# Shaping an antibody against a cupin domain

A histidine stands on a strand of the target, near a run of valines and within reach of an antibody's heavy CDR3 loop. The target is an (S)-ureidoglycine aminohydrolase cupin domain-containing protein from Microbacteriaceae, and the binder is an antibody Fv. All structures and binding effects described here are computed, not measured.

Target sequence: MTAVEGLDPVVALAVDVPLDAVQVDDVLDGEPATGTVVLGEFDGREYGVWEITPGAMSDVENDEFFVVVAGAGSVEFLDDEVVVHLVPGSVMTLSAGARTIWTVTQTLRKVWMAT

Starting antibody: VH: QVQLVQSGAEVKKPGSSVKVSCKASGGSIRNYIISWVRQAPGQGLEWMGWIFPSEGLTNYAQKFQGRVIITADESSNTAYMELNSLKSEDTAVYYCAKGRRIVNFVPDIDPDIYFNIWGQGTMVTVSS VL: DIVLTQTPLSLPVSLGDQASISCRSSQSLLNRFGILYLHWYLQKPGQSPKLLIYKGRIRYSGVPDRFSGSGSGTDFTLKISRVEAEDLGVYFCSQGTQTTPITFGAGTKLELK

Structure prediction before any mutation:
């Protein structure tokens, strides 16, 4: 039961997130694996859980808001020359097209919503 | 874009001190790790230390511990490196360099340091 | 401290040649404190060093695509597909974090034959 329905919440930390190895061309360090689970929609916007294991990967982002619920790492925004440190409770947004590096030292899980 | 401009060349006597400045424009130095790297004539690059002004943190290479003092003044947007008890082997070009902006700093997260912008360098000559 | 060993120390070339520069670390960069990266700088004659390749393989803004970086673990390579006159100078590899002392390789001088 991975979807939010009516008054039945989902515990984000308890969601089983199937993981796949990051494509080799996107790996910068280690052997990171990622996965996502869509939990539902709110006002036409998908939301869910995403997880990444230790390592480093490159990505190109979509418009999104997220809250980190577990783990530790950083996301670096290459074009802005900014690195943001992430811990449980971190809240921020991602803009579509942003080129990023996720560097993860403790398996990181975020709750996200497409915007 | 942040730019780094250093103070002019200096000629010093052995046993004296030098203080080199590194003024930033286009962004506040408080959000960056500012490093000092030197290069003796015909030699490679040698890291001396860095400052992270927003956190009040400094880190010095073991070789320079006790002789180097790195500071920052946010009101003038300037970092400084002071090297004491100068010797002839301290003759070098001294560079300041910055990393990327660090946001939401957490001590336990230890990302890589690279220098995306360098100052023009300051020649320090130590001679009798 | 992590020692970075560059080879060769001098690399004579003709314009248009391919060039390859190696950097080997004394310890695996993947496992020392979690995740460490290797970076490459070019110092042209009479200039400050400039960032060329960071995180092993990412070209810095304005760096031509004839430059590429590769490698992992202890062995890293910088390649230039067709050397141009503006590429001449000394190439340095570097590593470090907030807790790991920053170190540089000794440099590789790319120069005309």
């Amino acid at each position: 039961m991975t979807a939010v329905e009516g008054l039945d919440p989902v515990v984000a930390l308890a969601v089983d997130v199937p993981l796949d190895a990051v494509q080799v061309d996107d790996v910068l360090d280690g052997e990171p694996a990622t996965g996502t689970v869509v939990l539902g929609e709110f006002d036409g916007r998908e939301y869910g859980v995403w997880e990444i294991t230790p390592g480093a990967m490159s990505d190109v982002e979509n418009d999104e808001f997220f809250v980190v619920v577990a783990g530790a790492g950083s996301v670096e925004f290459l074009d802005d020359e900014v690195v943001v440190h992430l811990v449980p409770g971190s809240v921020m947004t991602l803009s579509a097209g942003a080129r990023t590096i996720w560097t993860v030292t403790q398996t990181l899980r975020k709750v996200w919503m497409a915007t | 874009q942040v730019q780094l401009v250093q103070s002019g060349a200096e000629v010093k006597k052995p046993g004296s001190s030098v203080k080199v400045s590194c003024k930033a424009s286009g962004g506040s130095i408080r959000n960056y790790i500012i490093s000092w790297v030197r290069q003796a004539p015909g030699q490679g690059l040698e890291w001396m230390g860095w400052i992270f002004p927003s956190e009040g943190l400094t880190n010095y290479a073991q070789k320079f511990q006790g002789r180097v003092i790195i500071t920052a003044d946010e009101s003038s947007n300037t970092a400084y490196m002071e090297l004491n008890s100068l010797k002839s082997e301290d003759t070098a070009v001294y560079y300041c360099a910055k990393g990327r902006r660090i946001v939401n700093f957490v001590p336990d997260i230890d990302p890589d340091i690279y220098f995306n912008i360098w100052g023009q360098g300051t020649m320090v000559t130590v001679s009798s | 401290d992590i020692v970075l060993t560059q080879t060769p120390l001098s690399l004579p070339v003709s314009l248009g040649d391919q060039a390859s520069i190696s950097c080997r670390s004394s310890q695996s960069l993947l496992n020392r404190f979690g995740i460490l990266y290797l970076h490459w700088y070019l110092q042209k004659p009479g200039q400050s060093p400039k960032l060329l390749i960071y995180k092993g393989r990412i070209r810095y803004s304005g760096v031509p695509d004839r430059f590429s970086g590769s490698g992992s673990g202890t062995d890293f390579t910088l390649k230039i597909s067709r050397v141009e006159a503006e590429d001449l100078g000394v190439y340095f590899c570097s590593q470090g974090t907030q807790t790991t002392p920053i170190t540089f390789g000794a440099g590789t001088k790319l120069e005309l034959k």

Numbering is sequential along each chain. Antibody residues are labelled heavy or light, and unlabelled residues belong to the target.

The histidine is His85. Heavy Arg101 and heavy Val103 pair backbone to backbone with its strand, through Glu81, Val83 and His85. Nearby, Glu76 forms salt bridges with heavy Arg100 and light Lys55, while the light chain also reaches Leu78 and the stretch from Asp25 to Asp29. Each mutant is compared with the parent, the best design so far.

## Mutant 1

Heavy Phe105→Ser, heavy Ile109→Arg, heavy Tyr114→Trp and light Leu30→Phe are predicted to impair binding severely. In the parent, heavy Phe105 and heavy Ile109 flank His85, heavy Tyr114 hydrogen-bonds to Glu76, and light Leu30 grazes Asp29. The mutant cannot be placed reliably. Losing nonpolar cover around His85 may contribute, but no change is isolated.

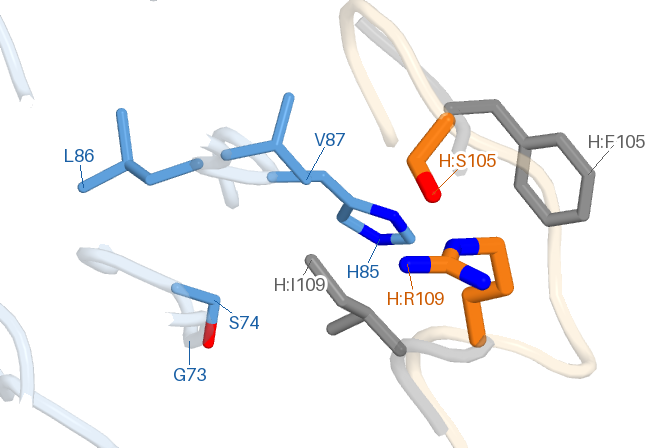
Heavy Ile109→Arg and heavy Phe105→Ser overlaid on the parent's pose near Gly73, His85 and Val87, with old side chains gray, new ones orange and target residues blue. Each close-up shows one of several predicted models, with close polar atoms joined by dashes; only those that persist from model to model count as bonds in the text.

## Mutant 2

With light Ile102→Val, computed binding goes up. Neither side chain at this CDR3 position keeps contact with the target, so any effect is probably indirect. Elsewhere, heavy Arg100 gains contact with Val82, and heavy Ile109 with Ala72. This mutant becomes the parent.

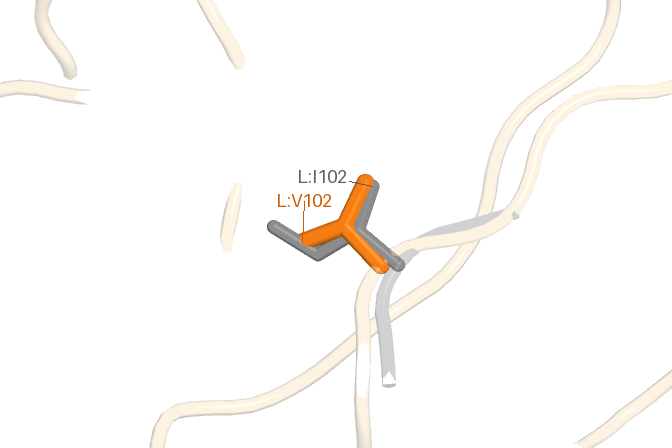
Light Ile102→Val, with no target residue near enough to draw.

## Mutant 3

Heavy Phe105→Tyr, light Tyr54→Asn and light Tyr60→Ala make the modelled interface deteriorate. Heavy Tyr105 still lies against His85, but light Asn54 only brushes Leu78, and light Ala60 gives up the tyrosine's hydrogen bond and packing with Glu81. The missing light-chain rings are plausible causes. The parent is kept.

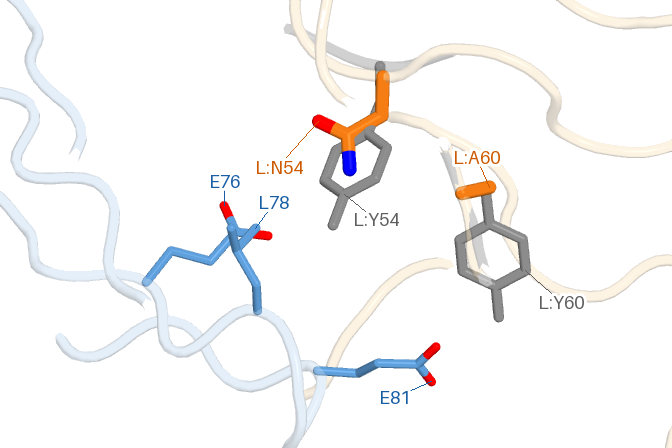
Light Tyr54→Asn and light Tyr60→Ala beside Glu76, Leu78 and Glu81.

## Mutant 4

Predicted affinity falls sharply with heavy Arg100→Gly, heavy Val103→Ile and heavy Phe105→Ile. These positions line the target strand from Glu81 to His85, and no dependable bound structure emerges. Glycine removes the side chain that reaches Glu76 and may loosen the loop, though the changes cannot be separated here.

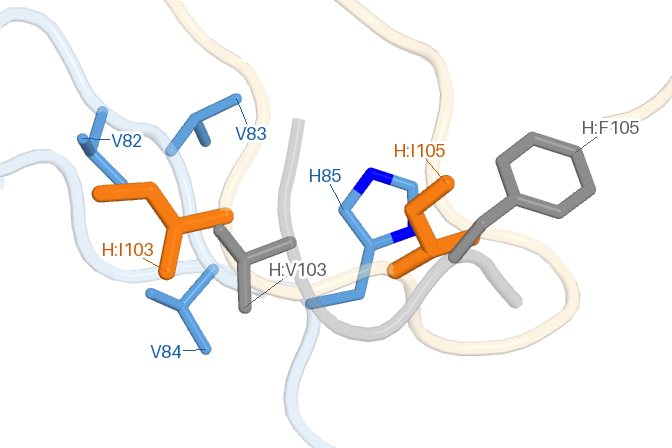
Heavy Val103→Ile and heavy Phe105→Ile overlaid on the parent's pose along Val82 to His85.

## Mutant 5

Heavy Arg100→Lys alone is predicted to be highly damaging. Lysine preserves the salt bridge to Glu76 and the contact with Glu81, but loses Val82 and Val83. Heavy Tyr114 also stops packing against Glu76. Positive charge is evidently not enough, and the fit against the strand may matter more.

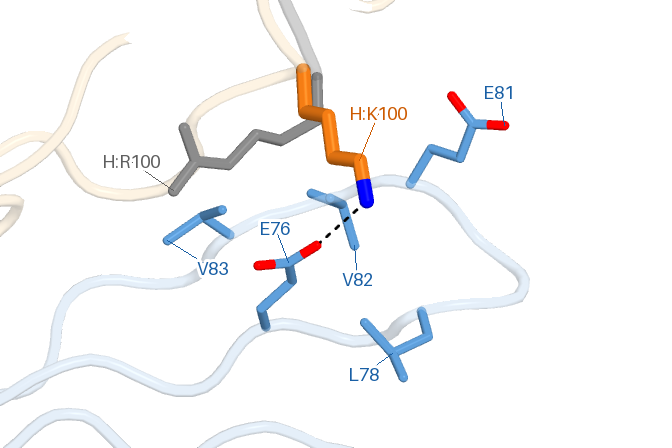
Heavy Arg100→Lys among Glu76, Glu81, Val82 and Val83.

## Mutant 6

Under heavy Arg100→Lys, heavy Phe105→Pro and heavy Tyr114→Trp, computed binding goes down steeply. The binding geometry is too uncertain to read. The lysine is already costly by itself; in addition, proline removes a ring from beside His85, and tryptophan lacks the hydroxyl suited to Glu76.

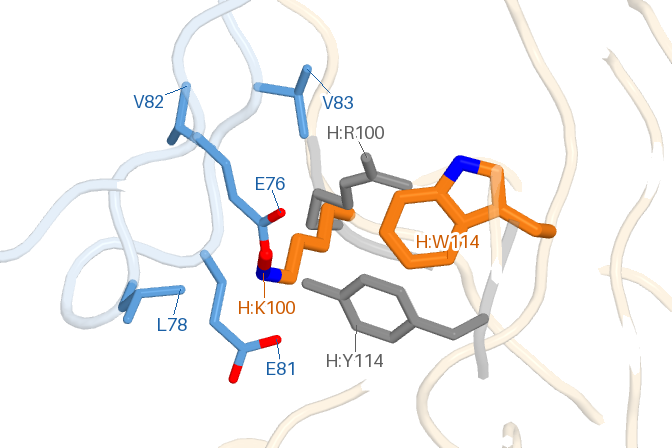
Heavy Arg100→Lys and heavy Tyr114→Trp near Glu76, Glu81 and Val83.

## Mutant 7

Heavy Arg100→Gly, light Gly34→Asn and light Tyr54→Leu are predicted to impair binding greatly. Heavy Gly100 retains only a faint contact with Glu81, and heavy Ile102 loses Val83. Light Leu54 meets Leu78 more loosely than the tyrosine does, while light position 34 stays marginal to Asp29. Thinner packing in both chains may explain the loss.

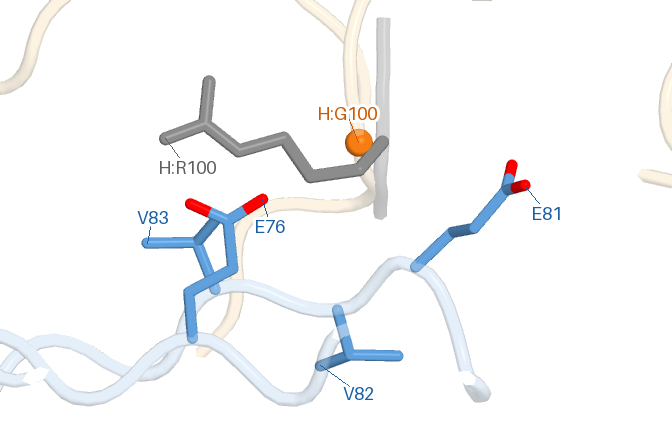
Heavy Arg100→Gly facing Glu76, Glu81, Val82 and Val83.

## Mutant 8

The combination of heavy Ile29→Val, heavy Arg100→Ala, heavy Arg101→Glu and light Leu38→Phe is predicted to be tolerated, with about the parent's binding. Heavy Ala100 has no salt bridge, yet remains lightly in touch with Glu76 and Glu81 to Val83. Heavy Glu101 loses the packing against Val82 but keeps the backbone pairing, which needs no particular charge. The other positions make no lasting target contact.

Both arginines therefore appear dispensable in this combination. The parent is nonetheless kept, as nothing is gained.

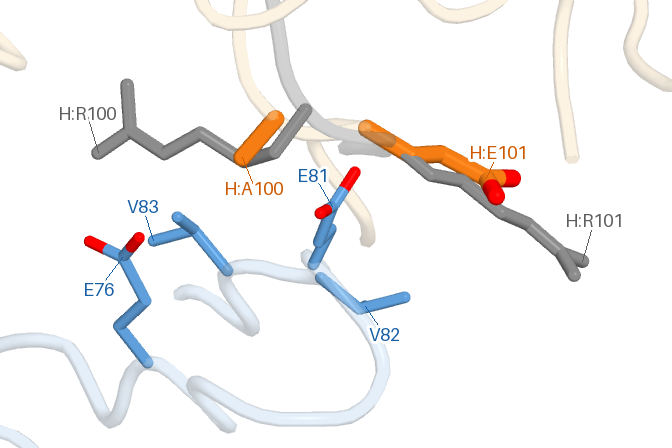
Heavy Arg100→Ala and heavy Arg101→Glu beside Glu76 and Glu81 to Val83.

## Mutant 9

The modelled interface deteriorates badly with light Phe33→Leu, light Tyr54→Phe, light Arg57→Ser and light Tyr60→Val. Light Leu33 gains Thr105, and light Phe54 still covers Leu78. However, light Ser57 loses the arginine's hydrogen bonds to the backbone of Asp25 and Val27, and light Val60 leaves Glu81. The heavy loop also loses packing against Val82. The lost polar anchors are the likeliest explanation.

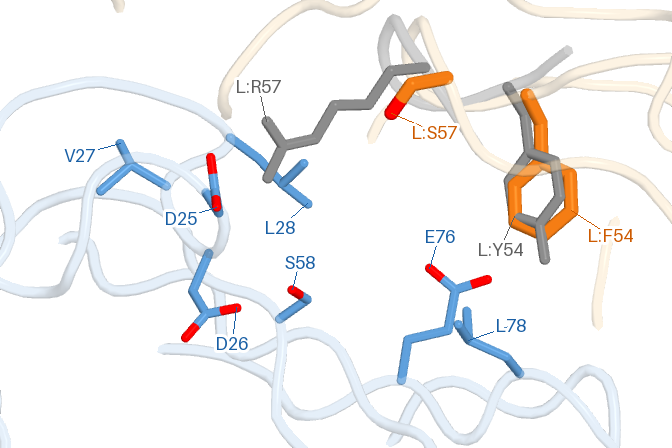
Light Arg57→Ser and light Tyr54→Phe near Asp25 to Leu28, Glu76 and Leu78.

## Mutant 10

Heavy Arg101→Thr, heavy Ile102→Leu and heavy Val103→Tyr bring a large fall in predicted affinity. They rewrite the segment that pairs with the target strand, and no trustworthy complex results. Tyrosine may be too bulky where heavy Val103 sits against Val82 and Val84, but its role is not isolated.

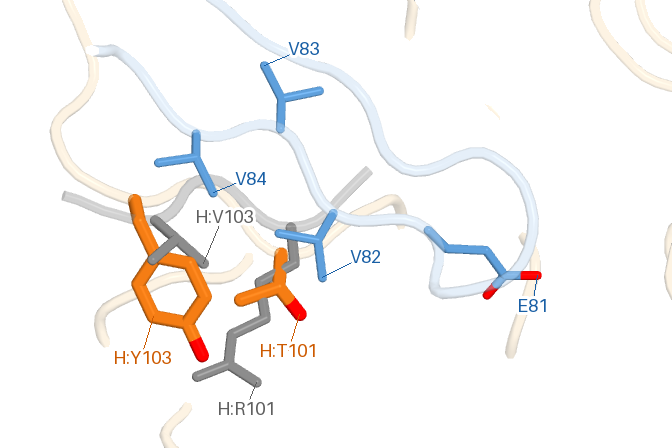
Heavy Val103→Tyr and heavy Arg101→Thr along Glu81 to Val84.

## Mutant 11

Heavy Arg100→Pro, heavy Arg101→Gln and light Phe33→Tyr are together predicted to be advantageous. Heavy Pro100 gives up Glu76 and Val82 but rests against Glu81 and Val83, and heavy Gln101 preserves the backbone pairing. Light Tyr33 just reaches Thr105.

Proline may steady the loop where it joins the strand. Like alanine, and unlike lysine or glycine, it keeps some contact with Val83, although the credit belongs to the whole set. This mutant becomes the parent.

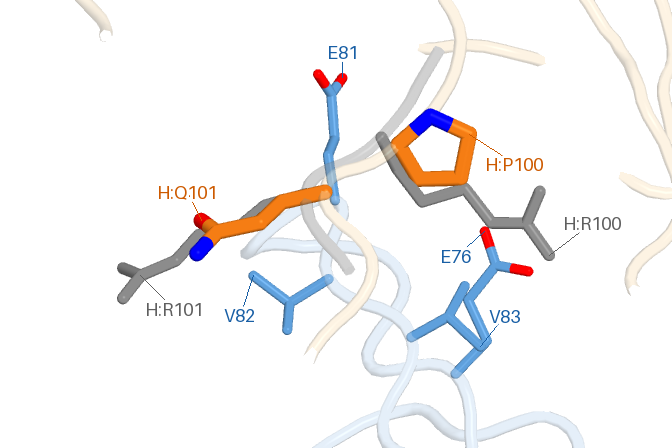
Heavy Arg100→Pro and heavy Arg101→Gln beside Glu76 and Glu81 to Val83.

## Mutant 12

Predicted affinity rises with heavy Asn31→Asp, heavy Asp110→Pro, heavy Pro111→Leu and light Ile58→Val. Heavy Pro110 settles against Thr105, a contact the aspartate lacks, and heavy Ile102 regains Val83 while losing His85. Heavy Leu111 and light Val58 touch His85 and Ile101, respectively, more lightly than before; heavy position 31 stays off the interface. The new proline contact may help, but the contacts do not settle the cause. All these changes carry forward.

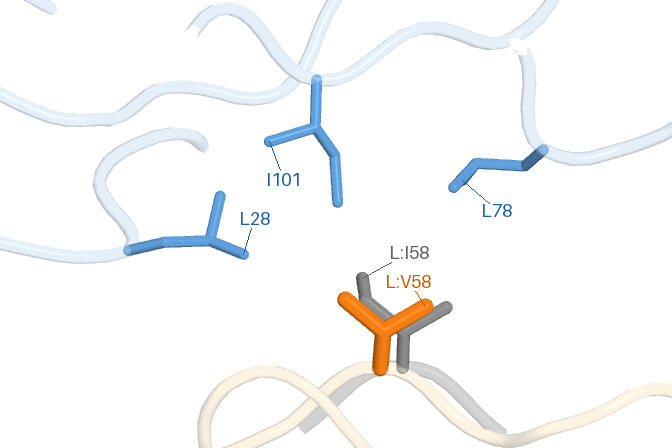
Light Ile58→Val near Leu28, Leu78 and Ile101.

## Mutant 13

Light Tyr54→Phe leaves computed binding about level. Either ring at this framework position lies against Leu78, so the hydroxyl seems unnecessary. This also suggests that the loss in mutant 9 comes from its other changes. The parent keeps its tyrosine.

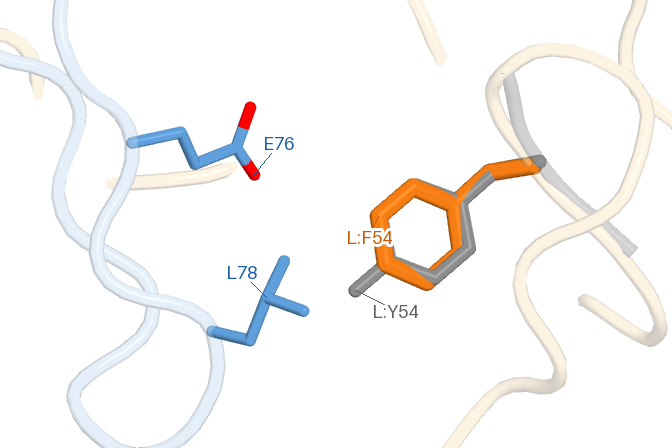
Light Tyr54→Phe beside Glu76 and Leu78.

## Mutant 14

Heavy Asn104→His, heavy Leu111→Trp and light Arg57→Leu are predicted to be very damaging. Heavy His104 loses the asparagine's hydrogen bond to the His85 backbone, and heavy Trp111 only skims His85. Light Leu57, lacking side-chain donors, cannot hold the backbone of Asp25 and Val27. A new hydrogen bond from the light Ile35 backbone to Asp29 apparently fails to compensate.

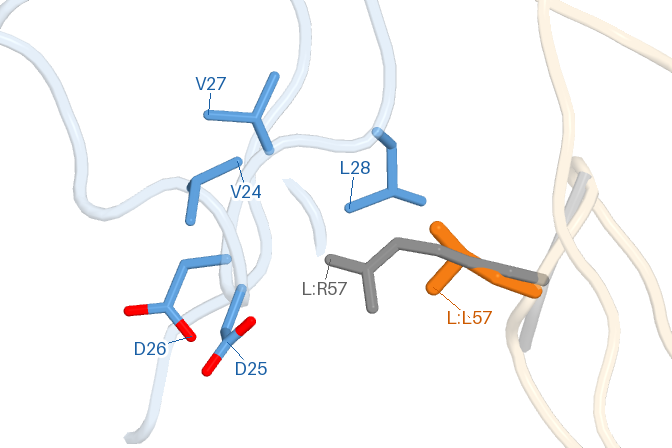
Light Arg57→Leu facing Val24 to Leu28.

## Mutant 15

Heavy Val103→Ile is predicted to be tolerated, with no clear gain. Isoleucine, also β-branched and suited to strands, keeps the contacts with Val82 and Val84 and the backbone pairing. Mutant 4's loss thus probably reflects its other changes, though its parent differs. Valine is retained.

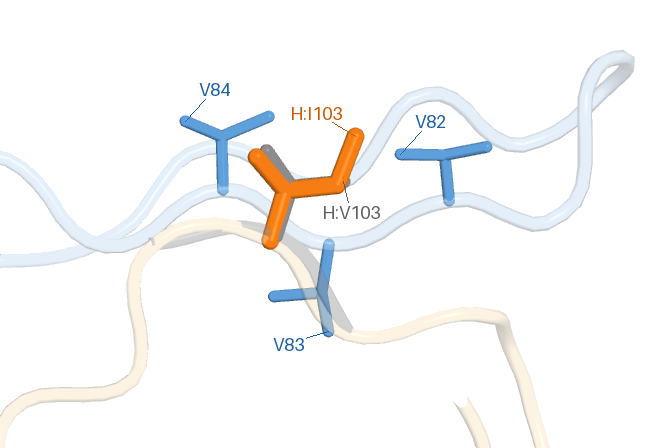
Heavy Val103→Ile against Val82, Val83 and Val84.

## The resulting antibody

Mutant 12, which inherits the changes of mutants 2 and 11, is the best design. Its interface is modelled with confidence, and it is predicted to bind far better than the starting antibody.

Final sequence: VH: QVQLVQSGAEVKKPGSSVKVSCKASGGSIRDYIISWVRQAPGQGLEWMGWIFPSEGLTNYAQKFQGRVIITADESSNTAYMELNSLKSEDTAVYYCAKGPQIVNFVPDIPLDIYFNIWGQGTMVTVSS VL: DIVLTQTPLSLPVSLGDQASISCRSSQSLLNRYGILYLHWYLQKPGQSPKLLIYKGRVRYSGVPDRFSGSGSGTDFTLKISRVEAEDLGVYFCSQGTQTTPVTFGAGTKLELK

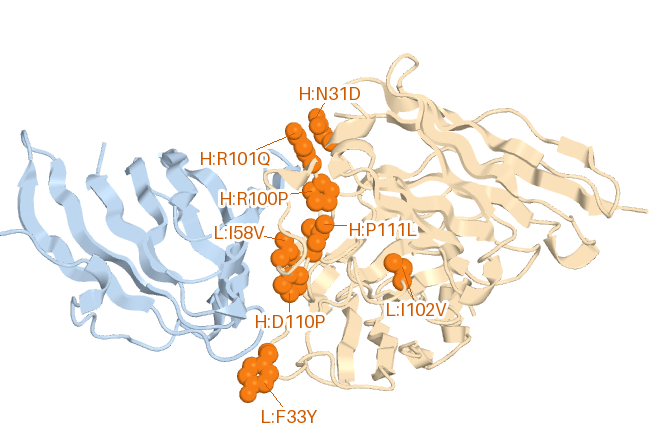
The final complex, with the target pale blue, the antibody pale orange and side chains that differ from the start as orange spheres.

## What the target asks of a binder

The predictions favor a heavy CDR3 that pairs backbone to backbone with Glu81 to His85. Heavy position 103 suits valine or isoleucine, while heavy position 101 accepts varied polar side chains. At heavy position 100, proline features in the best design and a salt bridge appears optional; lysine and glycine are best avoided. The favored designs surround His85 with nonpolar heavy Phe105, heavy Val106 and heavy Ile109, and hydrogen-bond to its backbone through heavy Asn104.

They also keep an aromatic ring at light position 54 for Leu78, heavy Tyr114 and light Lys55 for Glu76, light Tyr60 for Glu81, and light Arg57 for the backbone of Asp25 and Val27. Most of these preferences rest on retained contacts or combined changes. Within that limit, the predictions argue against stripping away these polar anchors or crowding the paired strand with a bulky ring.